A minibinder against the AP complex sigma subunit

The target was the sigma subunit of an AP complex from birds (Neognathae), a small subunit of the adaptors that sort cargo into transport vesicles.

Target sequence: MRFMLLFSRQGKLRLQKWYLATADKDKKKMVRELMQVVLARKPKMCSFLEWRDLKVVYKRYASLYFCCAIEGQDNELITLELIHRYVELLDKYFGSGLGQPEVNPKPP

The starting design was a helical minibinder of 72 residues: GEEEEAARIEGLLQFNVNAISTLYEAANAGDEDETEEEKLARFEKSPEYKALIEQIASMSPEDRAIVREFLR

Predicted starting complex, target first:
Amino acid sequence: MRFMLLFSRQGKLRLQKWYLATADKDKKKMVRELMQVVLARKPKMCSFLEWRDLKVVYKRYASLYFCCAIEGQDNELITLELIHRYVELLDKYFGSGLGQPEVNPKPP
Amino acid sequence: GEEEEAARIEGLLQFNVNAISTLYEAANAGDEDETEEEKLARFEKSPEYKALIEQIASMSPEDRAIVREFLR
């Protein structure tokens, strides 16, 4: 994985995490360009695109975009599935509609 | 105050990023011959996965709701 971005639907960067040493100038350029590309995509387009020499897996959520930039040889479908499973983990153990989920500590 | 809440909310955003990063690294540490299902099954038995469950379980209901809300 090269980096992750979280940004608002209005294009405000909320968080960036870099896993490969990258000059600050290049970080700023790449962040700006990738946000523009992702924000321009229609809501029904698939959650995957190729950008530069990277694969970008992203998810549109109610308040944020969550983007993962991975190496070209990496599996984009596994990356997407991991995001899905993380959300399922949150729902399974802690229920989206429950007021007291910690009362039932049942790990899988 | 408002600055303290903003810092807490940013920390919960970072938790989501760190959680997904940990899952990604653990899943991709296996052999290239593994299927998608095999990678995820091996990951779900890992110490990293167990630690993640414990971290989420130790959160307040308010913090868990915020973590989930970002991914709603």

The site had two adjoining parts. One was a target helix presenting the hydrophobic I78, L82, Y86, L89, L90, Y93 and F94, with the charged R85 and D91 among them. The other was a patch of strands and loops that included M4, L6, L15, Y19 and F66. The binder's first helix lay across both, while its other three helices lay mainly along the target helix. All structures and outcomes here were predicted by a model, and real binding may differ. Each mutant was made from the best design so far and compared with it.

The first mutant, L52->W in the binder's third helix, ranked far worse. The leucine had rested against target Y86 and L89, and with tryptophan the model could not place the binder reliably. The much larger ring probably had no room in that spot.

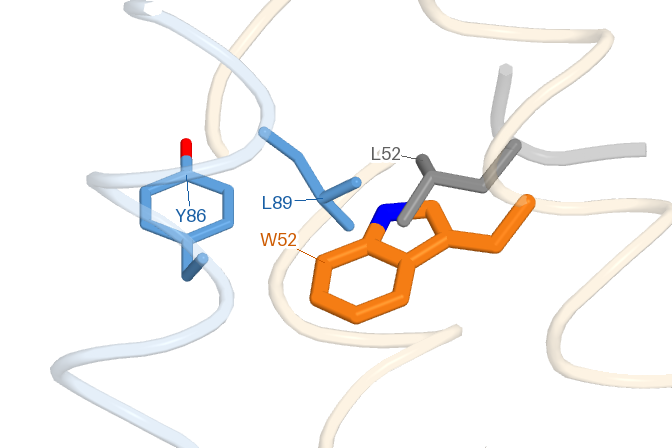
L52->W beside target Y86 and L89, with the old side chain in gray, the new one in orange and target residues in blue. These views use one predicted model apiece and draw its polar contacts as dashes; the text goes by what most predictions agree on, which may be fewer bonds.

With E37->Q in the second helix, the design was expected to be a weaker binder. The glutamate had only grazed target R85, and the glutamine kept no consistent contact. Opposite charges attract even without close contact, so neutralizing this one may have cost some of that attraction.

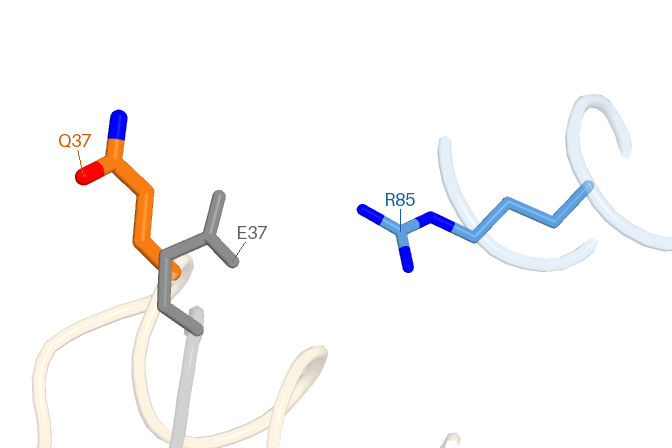
E37->Q near target R85.

V17->Y and A27->K, made together in the first helix, ranked much worse. Binder V17 had nestled among target M4, L6, L15, K17 and F66, and A27 had touched target L82. The mutant had no dependable placement. A tyrosine may have overfilled the valine's pocket, or a charged lysine may have suited the hydrophobic helix poorly, but the two could not be separated.

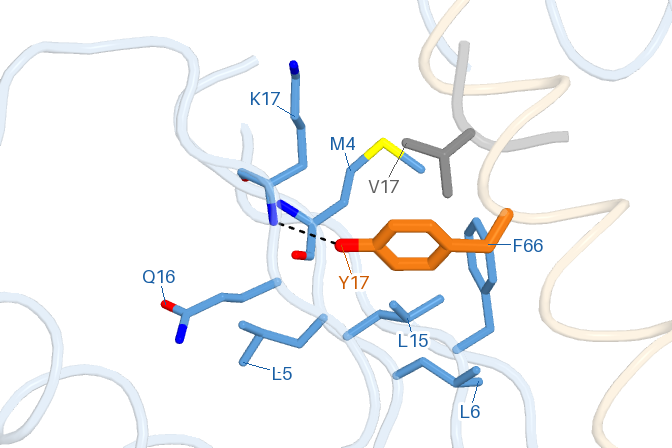
V17->Y among target M4, L6, L15, K17 and F66.

A27->F left the ranking about the same. The ring kept the alanine's contact with target L82 and reached I78 too. Nearby, binder Y24 picked up target L82, while binder L40 lost target E81. The added bulk was apparently tolerated without net benefit, and the starting design remained the best so far.

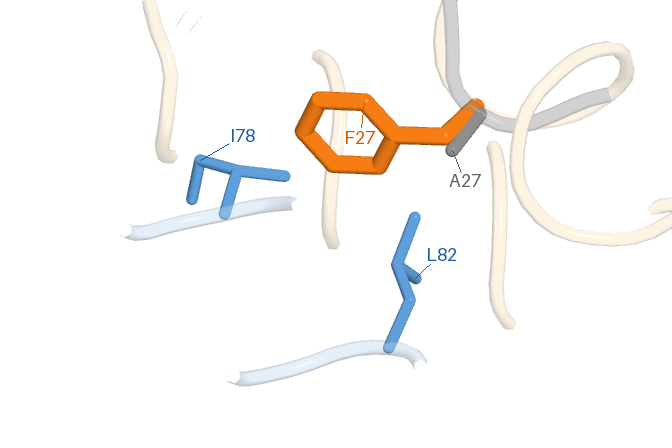
A27->F next to target I78 and L82.

F15->Y in the first helix gave what was expected to be a much weaker binder. The phenylalanine had only brushed target Y86, yet with one added hydroxyl the complex could no longer be modelled with confidence. So marginal a contact did not explain this; perhaps the ring mattered to the binder's own fold.

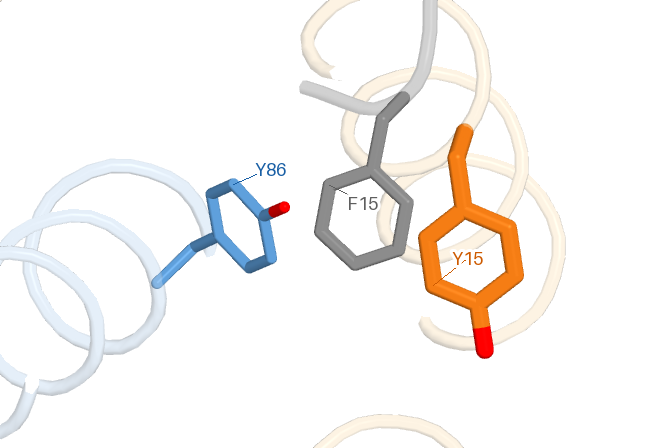
F15->Y near target Y86.

A27->V ranked better and became the best design so far. Valine extended the alanine's contact with target L82 to I78. Phenylalanine had reached the same residues without benefit, so the added contact could not be the whole explanation. A compact hydrophobic group may have filled the gap with less disturbance to its neighbors.

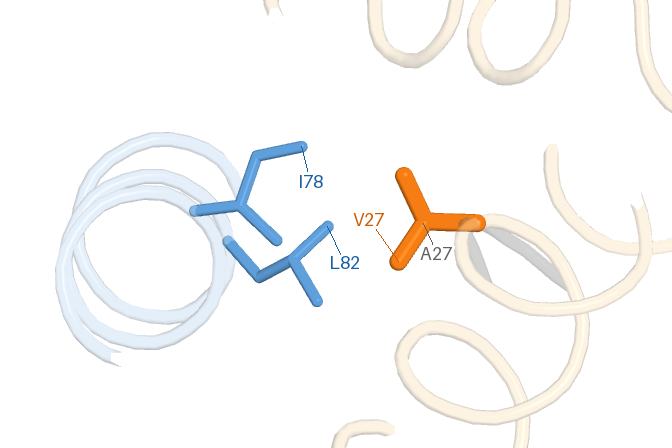
A27->V against target I78 and L82.

The next mutant added A57->L in the third helix, and its ranking was essentially unchanged. Both alanine and leucine touched only target Y93, so the extra carbons seemingly found nothing new to cover. The change was not kept.

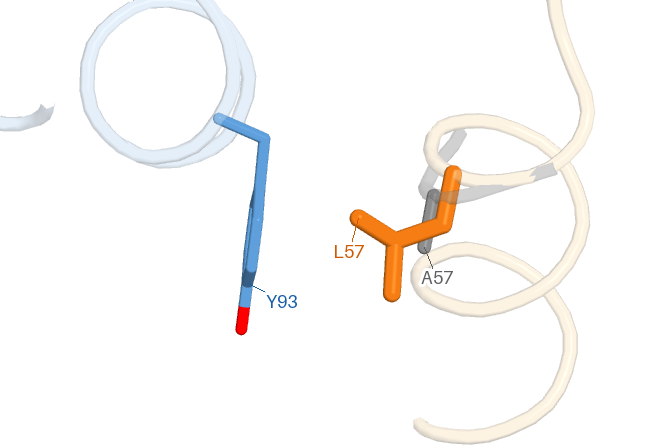
A57->L beside target Y93.

R72->G, at the binder's C-terminus, was expected to make a far weaker binder. The arginine's backbone had formed a hydrogen bond with the backbone of target A62, whereas glycine merely skimmed Y61. Binder L71 also lost target F66, and binder N16 and V17 lost their packing against target Y86 and L6. Glycine has the same bonding backbone atoms, so the arginine side chain may have helped hold the chain end in position.

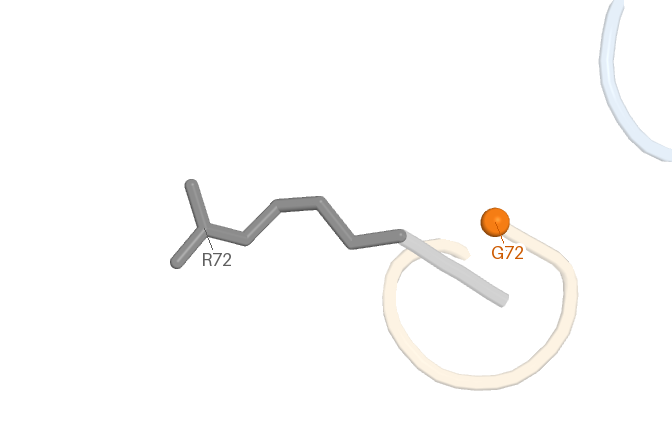
R72->G with the old binder laid onto the new pose, and no target residue close enough to be drawn.

Changing the first helix by Y24->H ranked the design far worse. The tyrosine had lain against target M1, I70 and L82 and hydrogen bonded to D74, and the histidine mutant found no convincing position on the target. Shorter and more polar, histidine probably could not both cover the hydrophobic residues and reach the aspartate.

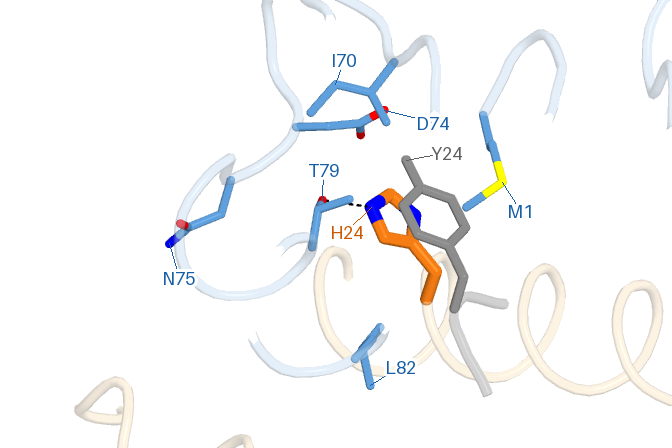
Y24->H among target M1, I70, D74 and L82.

For Q14->Y, also in the first helix, the ranking was much worse. Tyrosine kept the glutamine's contact with target L15, added L6 and hydrogen bonded to the backbone of R14. Elsewhere, though, binder L13 traded target R14 for L64, binder V27 lost target I78, and binder I53 lost target L89, while other contacts formed along the target helix. The ring seemed to have won its local contacts by shifting the whole binder.

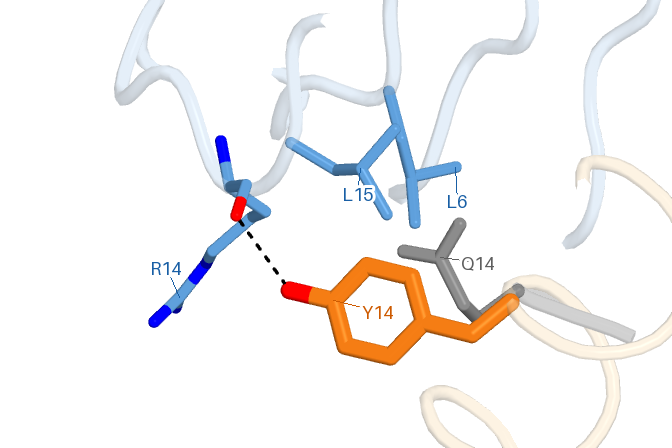
Q14->Y near target L6, R14 and L15, with the old binder laid onto the new pose.

The mutant carrying S21->N in the first helix was expected to be a stronger binder, and it took over as the best design so far. Asparagine still lay against target Y19 but lacked the serine's hydrogen bond to it, and the hydrogen bond from binder N18 to target K17 disappeared as well. The contacts did not explain the gain, though they suggested that these bonds were dispensable.

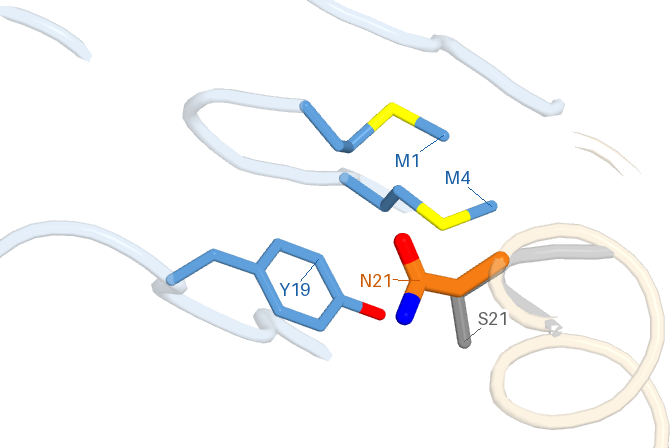
S21->N near target M1, M4 and Y19.

The pair F43->K and R72->I ranked far worse. In the second helix, lysine kept the phenylalanine's contact with target L82 but put a positive charge close to target R85. Isoleucine lost the backbone hydrogen bond to target A62, and binder L13 and R68 came away from target L15 and L90. Charge repulsion and a loosened terminus were both plausible causes, and neither could be singled out.

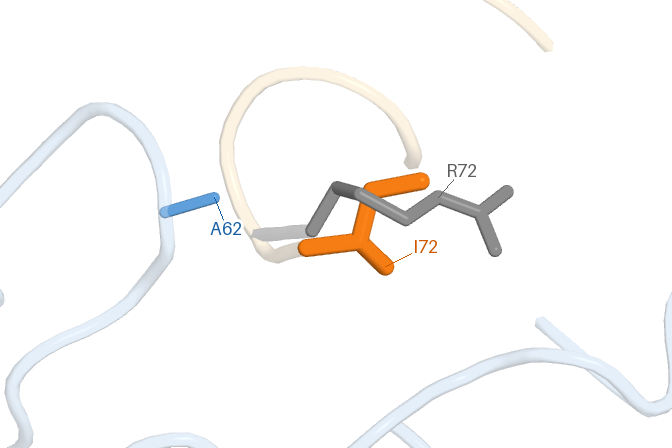
R72->I near target A62.

Combining I53->L with R72->L produced a design expected to be a much weaker binder. At position 53, leucine touched target L89 and Y93 just as isoleucine had. At position 72 the backbone hydrogen bond to target A62 was gone again, and contacts shifted elsewhere, with binder V27 losing target I78 and binder L52 losing target Y86. Every replacement of R72 had broken this bond, which made the terminus the likelier culprit, although I53->L was not tested alone.

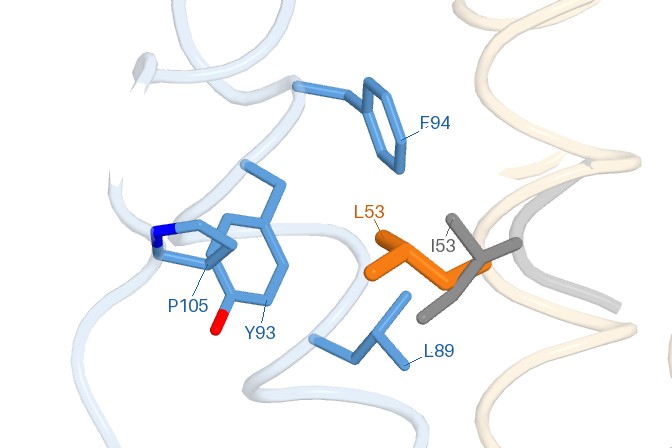
I53->L beside target L89, Y93 and F94.

V67->G in the fourth helix ranked far worse. Valine had sat against target L90, while glycine made only glancing contact with F94. Binder R68 lost target L90 too, and binder L52 lost target L89, although new contacts formed around target L82 and M4. Removing the side chain probably left a hollow, and glycine's flexibility may also have loosened the helix.

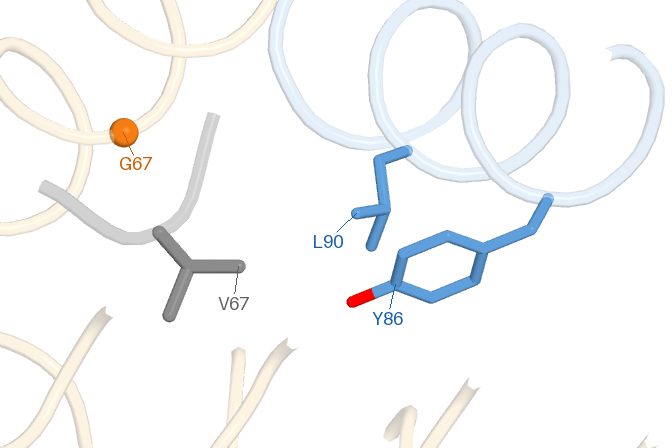
V67->G near target Y86 and L90.

One position along, R68->Y was expected to give a far weaker binder. Tyrosine kept the arginine's contacts with target L90 and D91 and added G95, but the salt bridge to D91 became a neutral hydrogen bond. Farther off, binder V27 and F43 lost target L82, and binder I20 and Y24 gained it. The charge pairing was probably worth more than the ring's extra surface.

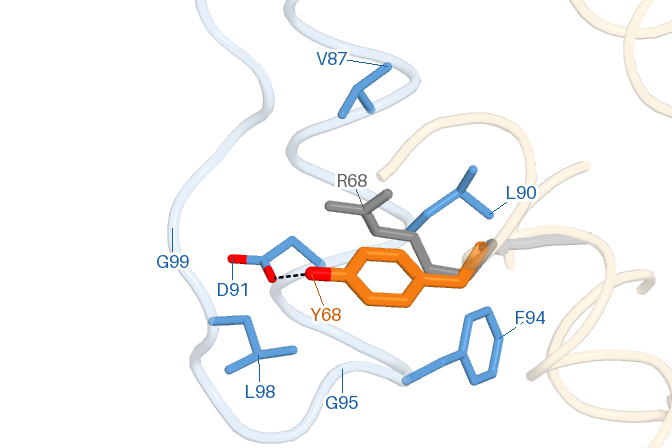
R68->Y among target L90, D91, F94 and G95.

F43->M and K45->N, both in the second helix, together ranked better and were kept. Methionine touched target L82 as phenylalanine had, and neither residue at position 45 made lasting contact with the target. What was new was a salt bridge from binder E37 to target R85. The flexible methionine, or the removal of a positive charge, may have let the helix settle into that pairing, but neither change could be credited alone. The bridge did fit the earlier cost of neutralizing E37.

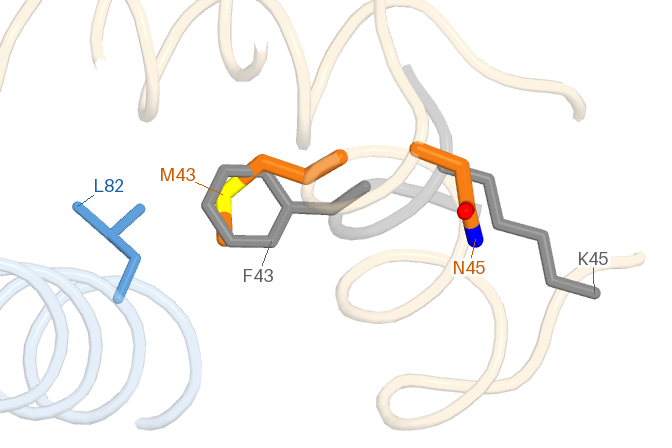
F43->M and K45->N, shown with target L82.

That mutant was the best design overall. It carried S21->N, A27->V, F43->M and K45->N, ranked far better than the starting design, and had a confidently predicted interface.

Final sequence: GEEEEAARIEGLLQFNVNAINTLYEAVNAGDEDETEEEKLARMENSPEYKALIEQIASMSPEDRAIVREFLR

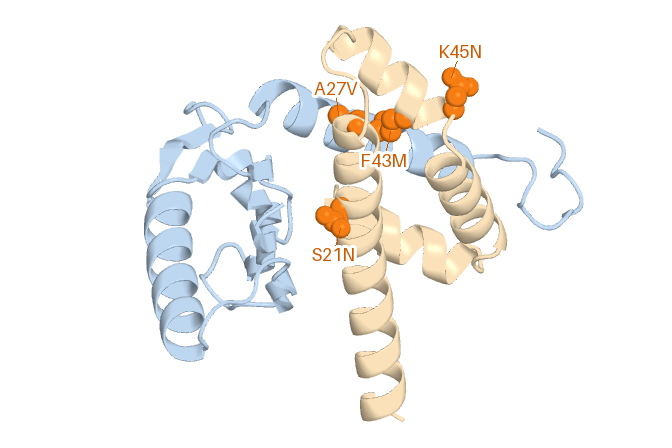
The whole final complex, with the target in pale blue, the binder in pale orange and the side chains that differ from the start as orange spheres.

Taken together, the predictions favored closely fitted hydrophobic side chains along the target helix: a compact valine at binder position 27 against I78 and L82, leucine at 52 against Y86 and L89, and valine at 67 against L90. On the neighboring patch, the favored design held V17 in the pocket by target M4, L6 and F66, asparagine at 21 against target Y19, and tyrosine at 24, whose ring covered target M1 and I70 while it hydrogen bonded to D74. Binder I20 and L71, never varied, spanned the two parts of the site. The predictions also favored opposite charges, with binder E37 and E44 facing target R85 and binder R68 facing target D91, along with a terminal R72 whose backbone paired with target A62.

They disfavored large aromatic replacements at binder positions 14, 52 and 68, a hydroxyl on F15, histidine at 24, and glycine at 67 or 72. Tyrosine at 17 and lysine at 27 or 43 were suspect too, though each was tried only in a pair. Extra contacts alone were a poor guide, and the modelled gains came from modest changes that left the central contacts in place.